# A nanobody against the aromatic surface of an RsmF domain

A phenylalanine, second from the end of the target chain, lay where the nanobody's CDR1, CDR2 and framework met. The target was a Lactobacillaceae protein containing the first C-terminal domain of RsmF rRNA methyltransferase, possibly represented here by a single domain.

Target sequence: EQLELWQAFSQELVGTDLFASADLKLVGDYLYYSPKTWPRLANLRYLRPGLLLGVFKKKRFEPSYTLALALKPSQVKRVLAVSESEWENYVKGNVLTTVSSQKNGWYLLTCQQKGFAFGKKVNQQIKNFFPKALRFY

Starting nanobody: QVQLVESGGGLVQAGGSLRLSCGASGTIVIFFATGWYRQASGKQRELVASIFINGFTLYADSVKGRFTISRDNAKNTVYLQMNSLKPEDTAVYYCKAVTFPRHPANSYWGQGTQVTVSS

The predicted pose of the binder on its target:
Amino acid sequence: EQLELWQAFSQELVGTDLFASADLKLVGDYLYYSPKTWPRLANLRYLRPGLLLGVFKKKRFEPSYTLALALKPSQVKRVLAVSESEWENYVKGNVLTTVSSQKNGWYLLTCQQKGFAFGKKVNQQIKNFFPKALRFY
Amino acid sequence: QVQLVESGGGLVQAGGSLRLSCGASGTIVIFFATGWYRQASGKQRELVASIFINGFTLYADSVKGRFTISRDNAKNTVYLQMNSLKPEDTAVYYCKAVTFPRHPANSYWGQGTQVTVSS
């Protein structure tokens, strides 16, 4: 079920219930967080009527870049720090190479200790999920 | 509806400086990113610099070290400081901003401001 996919992703990424299930709203395949009282998250106060958490695809959940901007790196268990050069390449749509031995899966990507996107680690690569509409190239 | 207004263009000699401004008017909207593009006569529009909501910046290689993008949140204005200008920087400079939509991002363009750098 879609809720189980979100719960699995959320547990792996943050390990806590930052986004209470009662505040989740599904619109089509898009999952939003829309609480009555907004907790303090990075940039969250300007994303009304709700924070887009991600989209459900065939039997998987893909996190949104807006979720990446809303999370503080200190709230996240699965973080990969990248250099400024790697940040530039990622926001241009390129796949990154990593030497990290961490498990495969979704990671919050950070540069200069600030989250900027999610990337999916597959062995020595970080697959690119940065939205084309947000590229400035 | 959001309207972007550029200002600060003009004629300057090579080696000089200009500061472009991009102000937003209309409905209060939070931008994910704001940036500057330029288009020289007969050429394709190209990205010059961008600043993201989280403070990160990105520059075209041709302007790194010479141009600086910054944001004044109180004035809802984005600036492009252009130093050490060269004749090849001559172009119409456009401000672009992108918002947080549910699906494809909505983007807005300004009308452009001419920058001319004489040799």

That phenylalanine, target F136, touched binder A33, Y37, L47 and S50, while CDR2 gathered around target W87. Numbering runs sequentially along each chain, without an antibody scheme. All structures and outcomes were computed, and only experiments could confirm them. Each mutant was made from, and compared with, the best design so far, called the template.

## The CDR loops across the site

The first mutant was I53->N + F56->Y + F100->Y + A105->R. I53 had rested on target L69, F56 on target W87, C111, K114 and F116, and F100 on target L47 and T66, while A105 grazed target A133. The set was expected to hurt. No reliable pose emerged, possibly because all four substitutions added polarity.

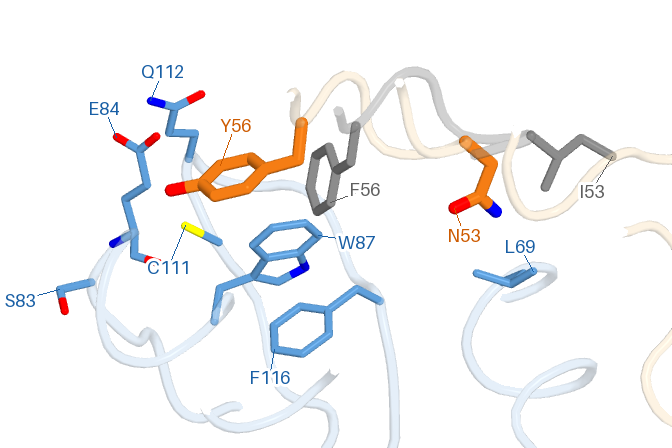
F56->Y and I53->N near target L69, W87 and F116, with old side chains gray, new ones orange and target residues blue. Only one of the repeated predictions is pictured each time, with dashes for its possible hydrogen bonds; the text counts only contacts that most of the models share.

I53->T + F56->Y changed only the CDR2 contacts with target L69 and the W87 patch. This pair was inferior by the score. Its placement was uncertain, but two new hydroxyls may have suited these largely nonpolar partners poorly.

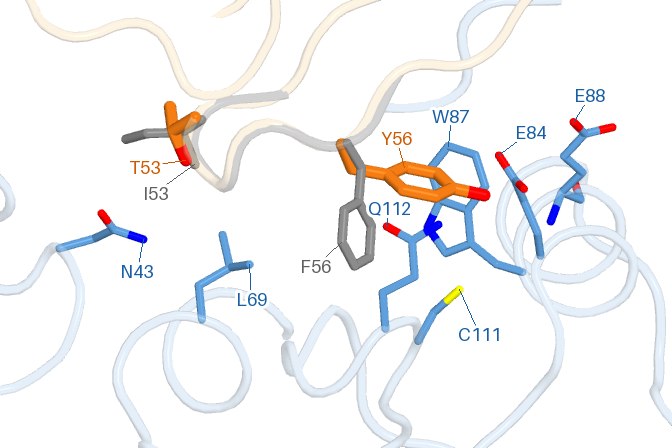
F56->Y and I53->T laid onto the earlier pose, near target L69, W87 and C111.

In I30->V + F32->Y + G35->D + S50->Y, I30 had touched target Y46, and F32 target Y65, L69 and L134. S50 had met target F136, which G35 only brushed. The mutations were expected to hurt, and the complex could not be modelled with confidence. Charge or bulk beside F136 was one possible cause.

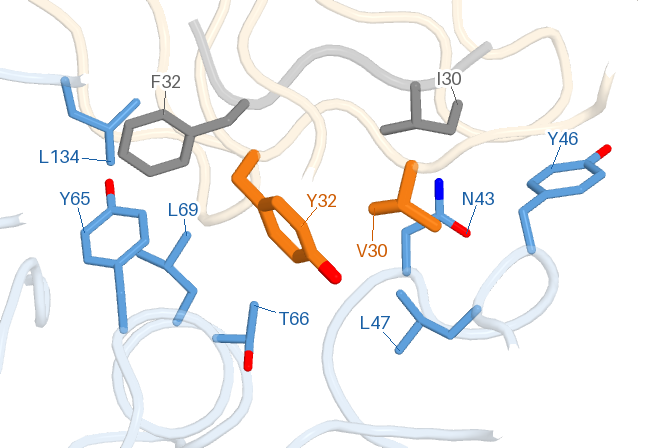
F32->Y and I30->V with target Y46, Y65, L69 and L134.

F52->V + T57->F + L58->Y + R102->M altered the packing of F52 on target W87 and F130, and of L58 on target W87 and E88. T57 had skimmed W87, and R102 target Y30, Y32 and L52. By the score, the template remained superior. Without a dependable pose, no single mutation could be blamed.

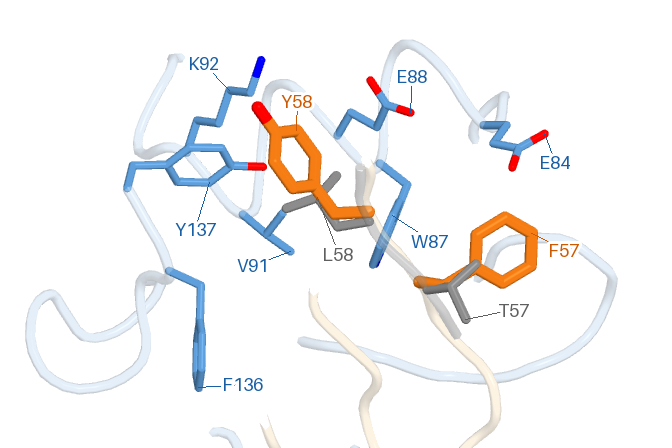
L58->Y and T57->F laid onto the earlier pose, near target W87, E88 and V91.

H103->F replaced a CDR3 histidine that lay against target Y30. The swap was expected to hurt. It removed the ring's hydrogen-bonding ability, which may have mattered, although the modelled complex was too uncertain to show this.

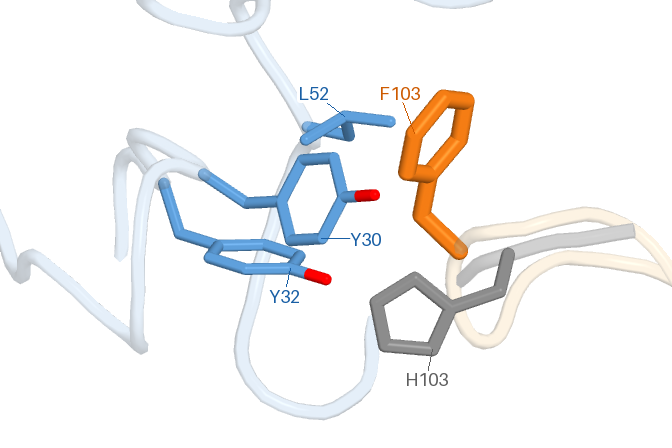
H103->F beside target Y30, Y32 and L52.

## CDR2 around target W87

L58->V shortened a side chain resting on target W87 and E88. The mutant scored as inferior and had no trustworthy pose. Valine may have been too short to cover the tryptophan well.

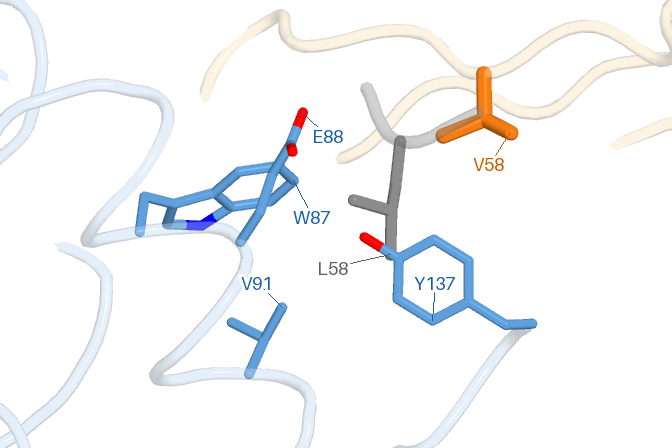
L58->V with target W87, E88 and V91.

S50->L + F56->R + L58->Y + F100->I changed residues that had met, respectively, target F136, the W87 patch, W87 and E88, and target L47 and T66. Together they were expected to hurt. The geometry was unresolved, though arginine near target K114 could have brought charge repulsion.

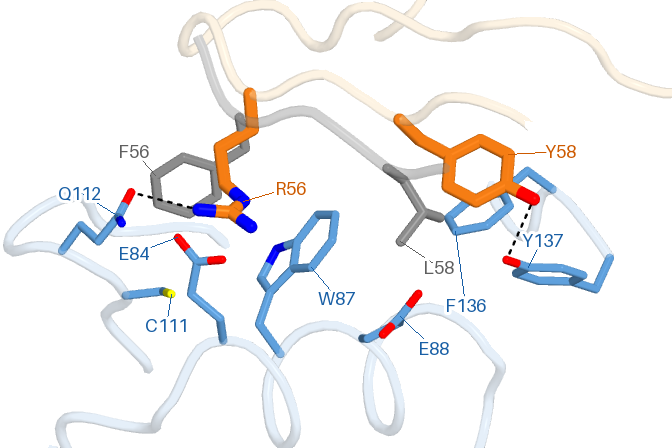
F56->R and L58->Y near target W87, E88 and C111.

Before N54->E + F56->D + F100->V + R102->M, N54 had touched target L69 and hydrogen-bonded to the target G115 backbone. F56 had covered the W87 patch and F100 target L47 and T66, with R102 hardly engaged. The result was inferior by the score and could not be placed reliably. Burying two acids in CDR2 was plausibly costly.

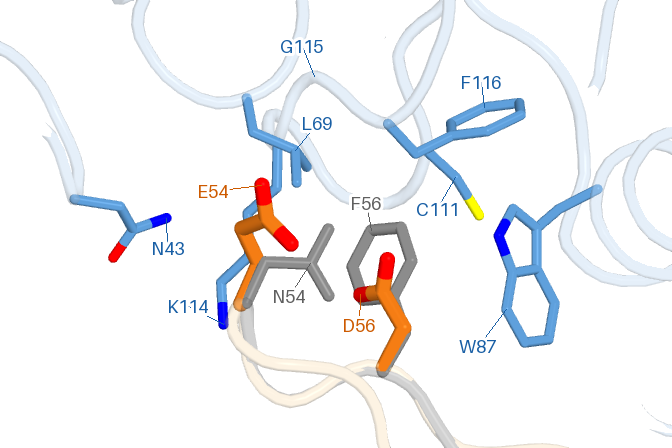
F56->D and N54->E laid onto the earlier pose, near target W87, K114 and G115.

F56->A + L58->F removed a ring from one neighbour of target W87 and added one to another. This exchange was expected to hurt. No firm pose was obtained, but alanine probably left the space by target C111 and F116 unfilled.

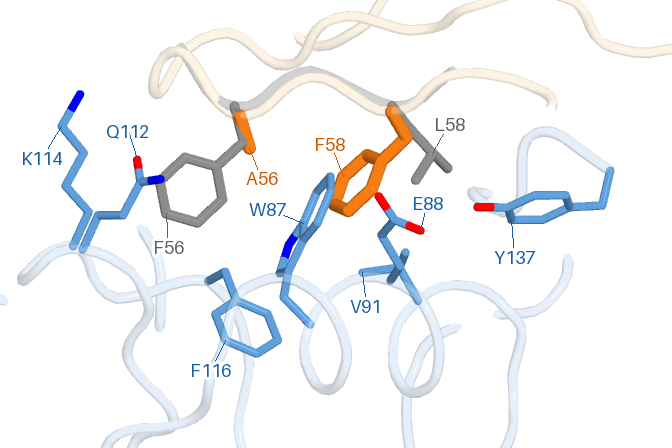
L58->F and F56->A laid onto the earlier pose, near target W87, E88 and F116.

F56->Y alone added a hydroxyl to the ring lying among target W87, C111, K114 and F116. The score placed it below the template, still the starting design. Although its contacts were undetermined, the result suggested that this patch disfavored extra length or polarity.

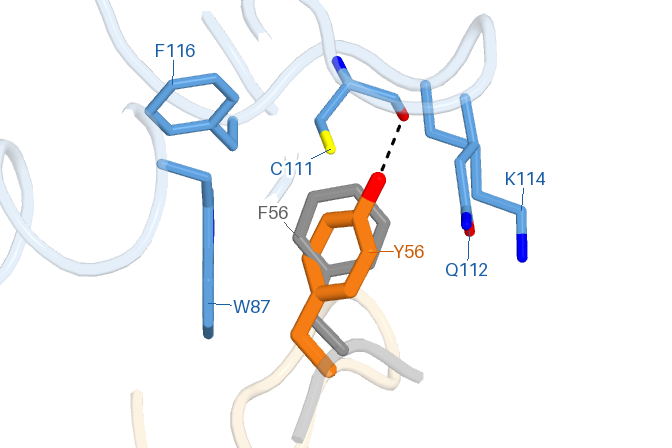
F56->Y among target W87, C111, K114 and F116.

## The CDR3 edge and the CDR2 core

R102->T put a small, neutral side chain in place of an arginine that had only grazed target Y30, Y32 and L52. It was far superior by the score and became the template. T102 packed against target P131, and binder P101 gained target Y65, P131 and L134. Binder I30, F32 and N54 lost their respective contacts with target Y46, Y65 and L69.

Removing the long, charged side chain may have let CDR3 settle differently. Methionine had appeared here only alongside other mutations, so its own effect was unknown.

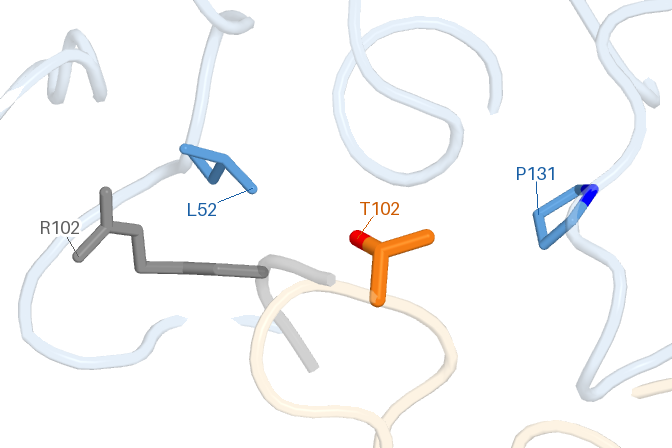
R102->T near target L52 and P131, with the old binder laid onto the new pose.

F52->V + I53->W shrank a residue touching target W87, V91 and F130 and enlarged one touching target L69. The pair was expected to hurt greatly, and no convincing pose remained. Lost aromatic packing or crowding by tryptophan could have been responsible.

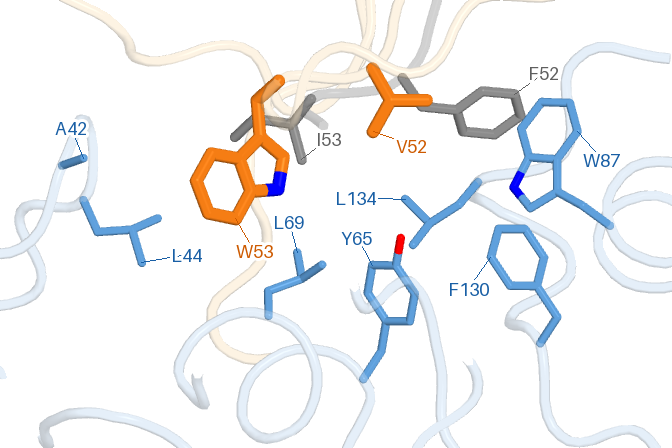
F52->V and I53->W with target L69, W87 and F130.

H103->F was then made in this template, where the histidine both packed against and hydrogen-bonded to target Y30. It proved far inferior by the score. Phenylalanine kept the packing but lost the bond, and the pose shifted: binder F32 and F100 gained target Y65, while binder P101 left target P131. The missing bond or the larger ring may have unsettled CDR3.

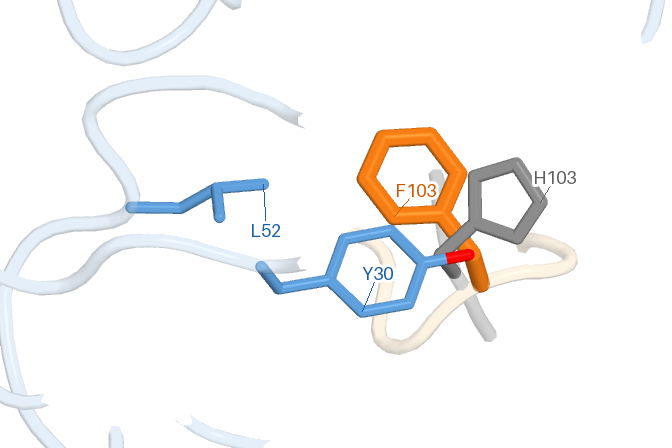
H103->F with target Y30 and L52.

For F52->Y + F56->L, the old contacts were target W87, V91 and F130 for F52, and target W87, C111 and K114 for F56. These mutations were expected to help, and both joined T102 in the template. Y52 lay against target W87, F130 and L134 and hydrogen-bonded to the L134 backbone. L56 kept its predecessor's partners and added target Q112 and F116.

Elsewhere, hydrogen bonds formed from binder N54 to the target G115 backbone and between the binder T57 backbone and target W87. Binder F32 regained target Y65, while L58 lost target W87 and P101 lost target Y65 and P131. A hydroxyl with a backbone partner and a more adaptable leucine were both plausible gains, but neither was tested alone.

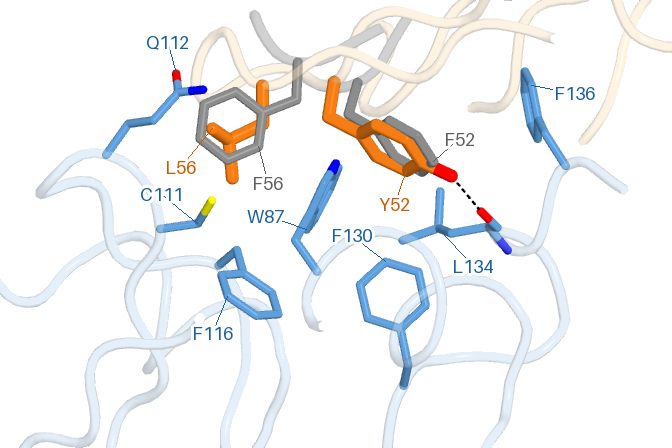
F56->L and F52->Y among target W87, F116, F130 and L134.

## The flanks of target W87 and F136

A33->Y + N54->W + G55->W + T57->Y introduced four large rings. A33 had touched target F136, G55 had brushed target K114, and N54 and T57 had made the hydrogen bonds to target G115 and W87. The mutant was far inferior by the score, with no credible placement. The rings may have crowded the interface, and losing glycine could have strained the CDR2 turn.

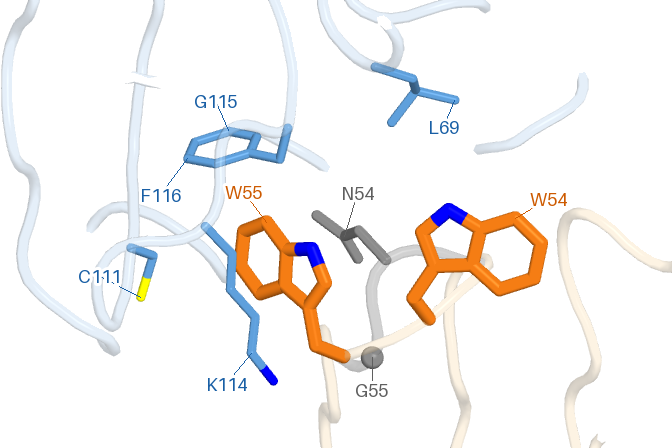
N54->W and G55->W laid onto the earlier pose, near target K114, G115 and F116.

In T34->M + T57->S + F100->L + P101->R, T34 had skimmed target F136 and the T57 backbone had bonded to target W87. F100 had met target Y65, T66 and P131, and P101 target Y46. The score was essentially unchanged, so the template stayed. M34, S57 and R101 only brushed target F136, W87 and R48, respectively. L100 rested on target P131 and L134, and binder K96 gained F136, so gains and losses may have cancelled.

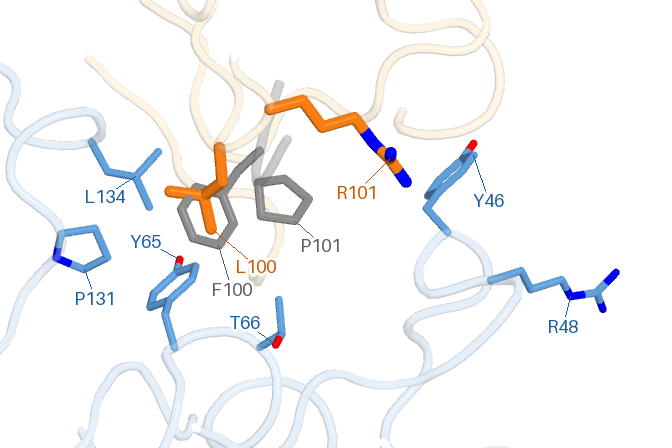
F100->L and P101->R near target Y46, R48, P131 and L134.

L58->I + K96->R + H103->P + S107->E changed a leucine then lying on target E88 and K92, and a lysine grazing target F136. Neither H103 nor S107 had a persistent target partner in this template. The combination was superior by the score and was kept.

I58 packed against target W87, E88 and V91, and R96 against F136, while P103 and E107 made no lasting contact. Binder Y52 gained a hydrogen bond to the F136 backbone, and F100 lost target T66. Better coverage of both target rings was a likely reason, as arginine's flat, charged end suits aromatic faces, but no single mutation could be credited.

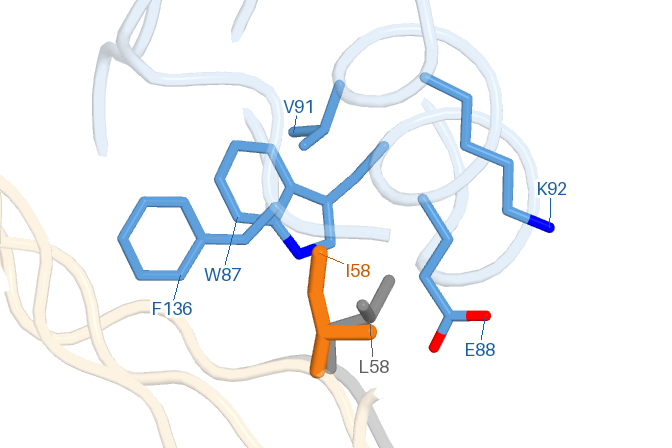
L58->I with target W87, E88, V91 and K92.

## The whole interface

The best design carried F52->Y + F56->L + L58->I + K96->R + R102->T + H103->P + S107->E. It was far superior to the start by the score, and its interface was predicted with confidence.

Final sequence: QVQLVESGGGLVQAGGSLRLSCGASGTIVIFFATGWYRQASGKQRELVASIYINGLTIYADSVKGRFTISRDNAKNTVYLQMNSLKPEDTAVYYCRAVTFPTPPANEYWGQGTQVTVSS

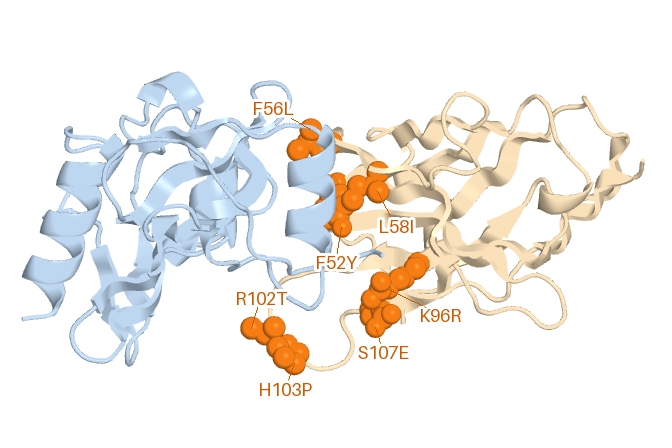
The whole final complex, with the target pale blue, the binder pale orange and side chains that differ from the start as orange spheres.

The predictions favored a binder that covered target W87 and F136 together. Around W87, this meant leucine at binder position 56, isoleucine at 58 and a tyrosine at 52 able to bond to the target backbone. Binder N54 and T57 added hydrogen bonds, and K64 formed a salt bridge with target E88. Target F136 was surrounded by the binder's small A33 and S50, nonpolar L47 and V98, and R96. Hydrophobic binder I30, F32 and I53 covered the target surface around Y46 and L69.

The clearest single gain came from threonine in place of arginine at binder 102, although it was not among the final packing contacts. The predictions disfavored tyrosine at 56, valine at 58 and phenylalanine at 103, each tested alone. With less certainty, because the mutations came in groups, they also argued against valine at 52, polar residues at 53, charge at 56, and large rings at 33, 54, 55 and 57.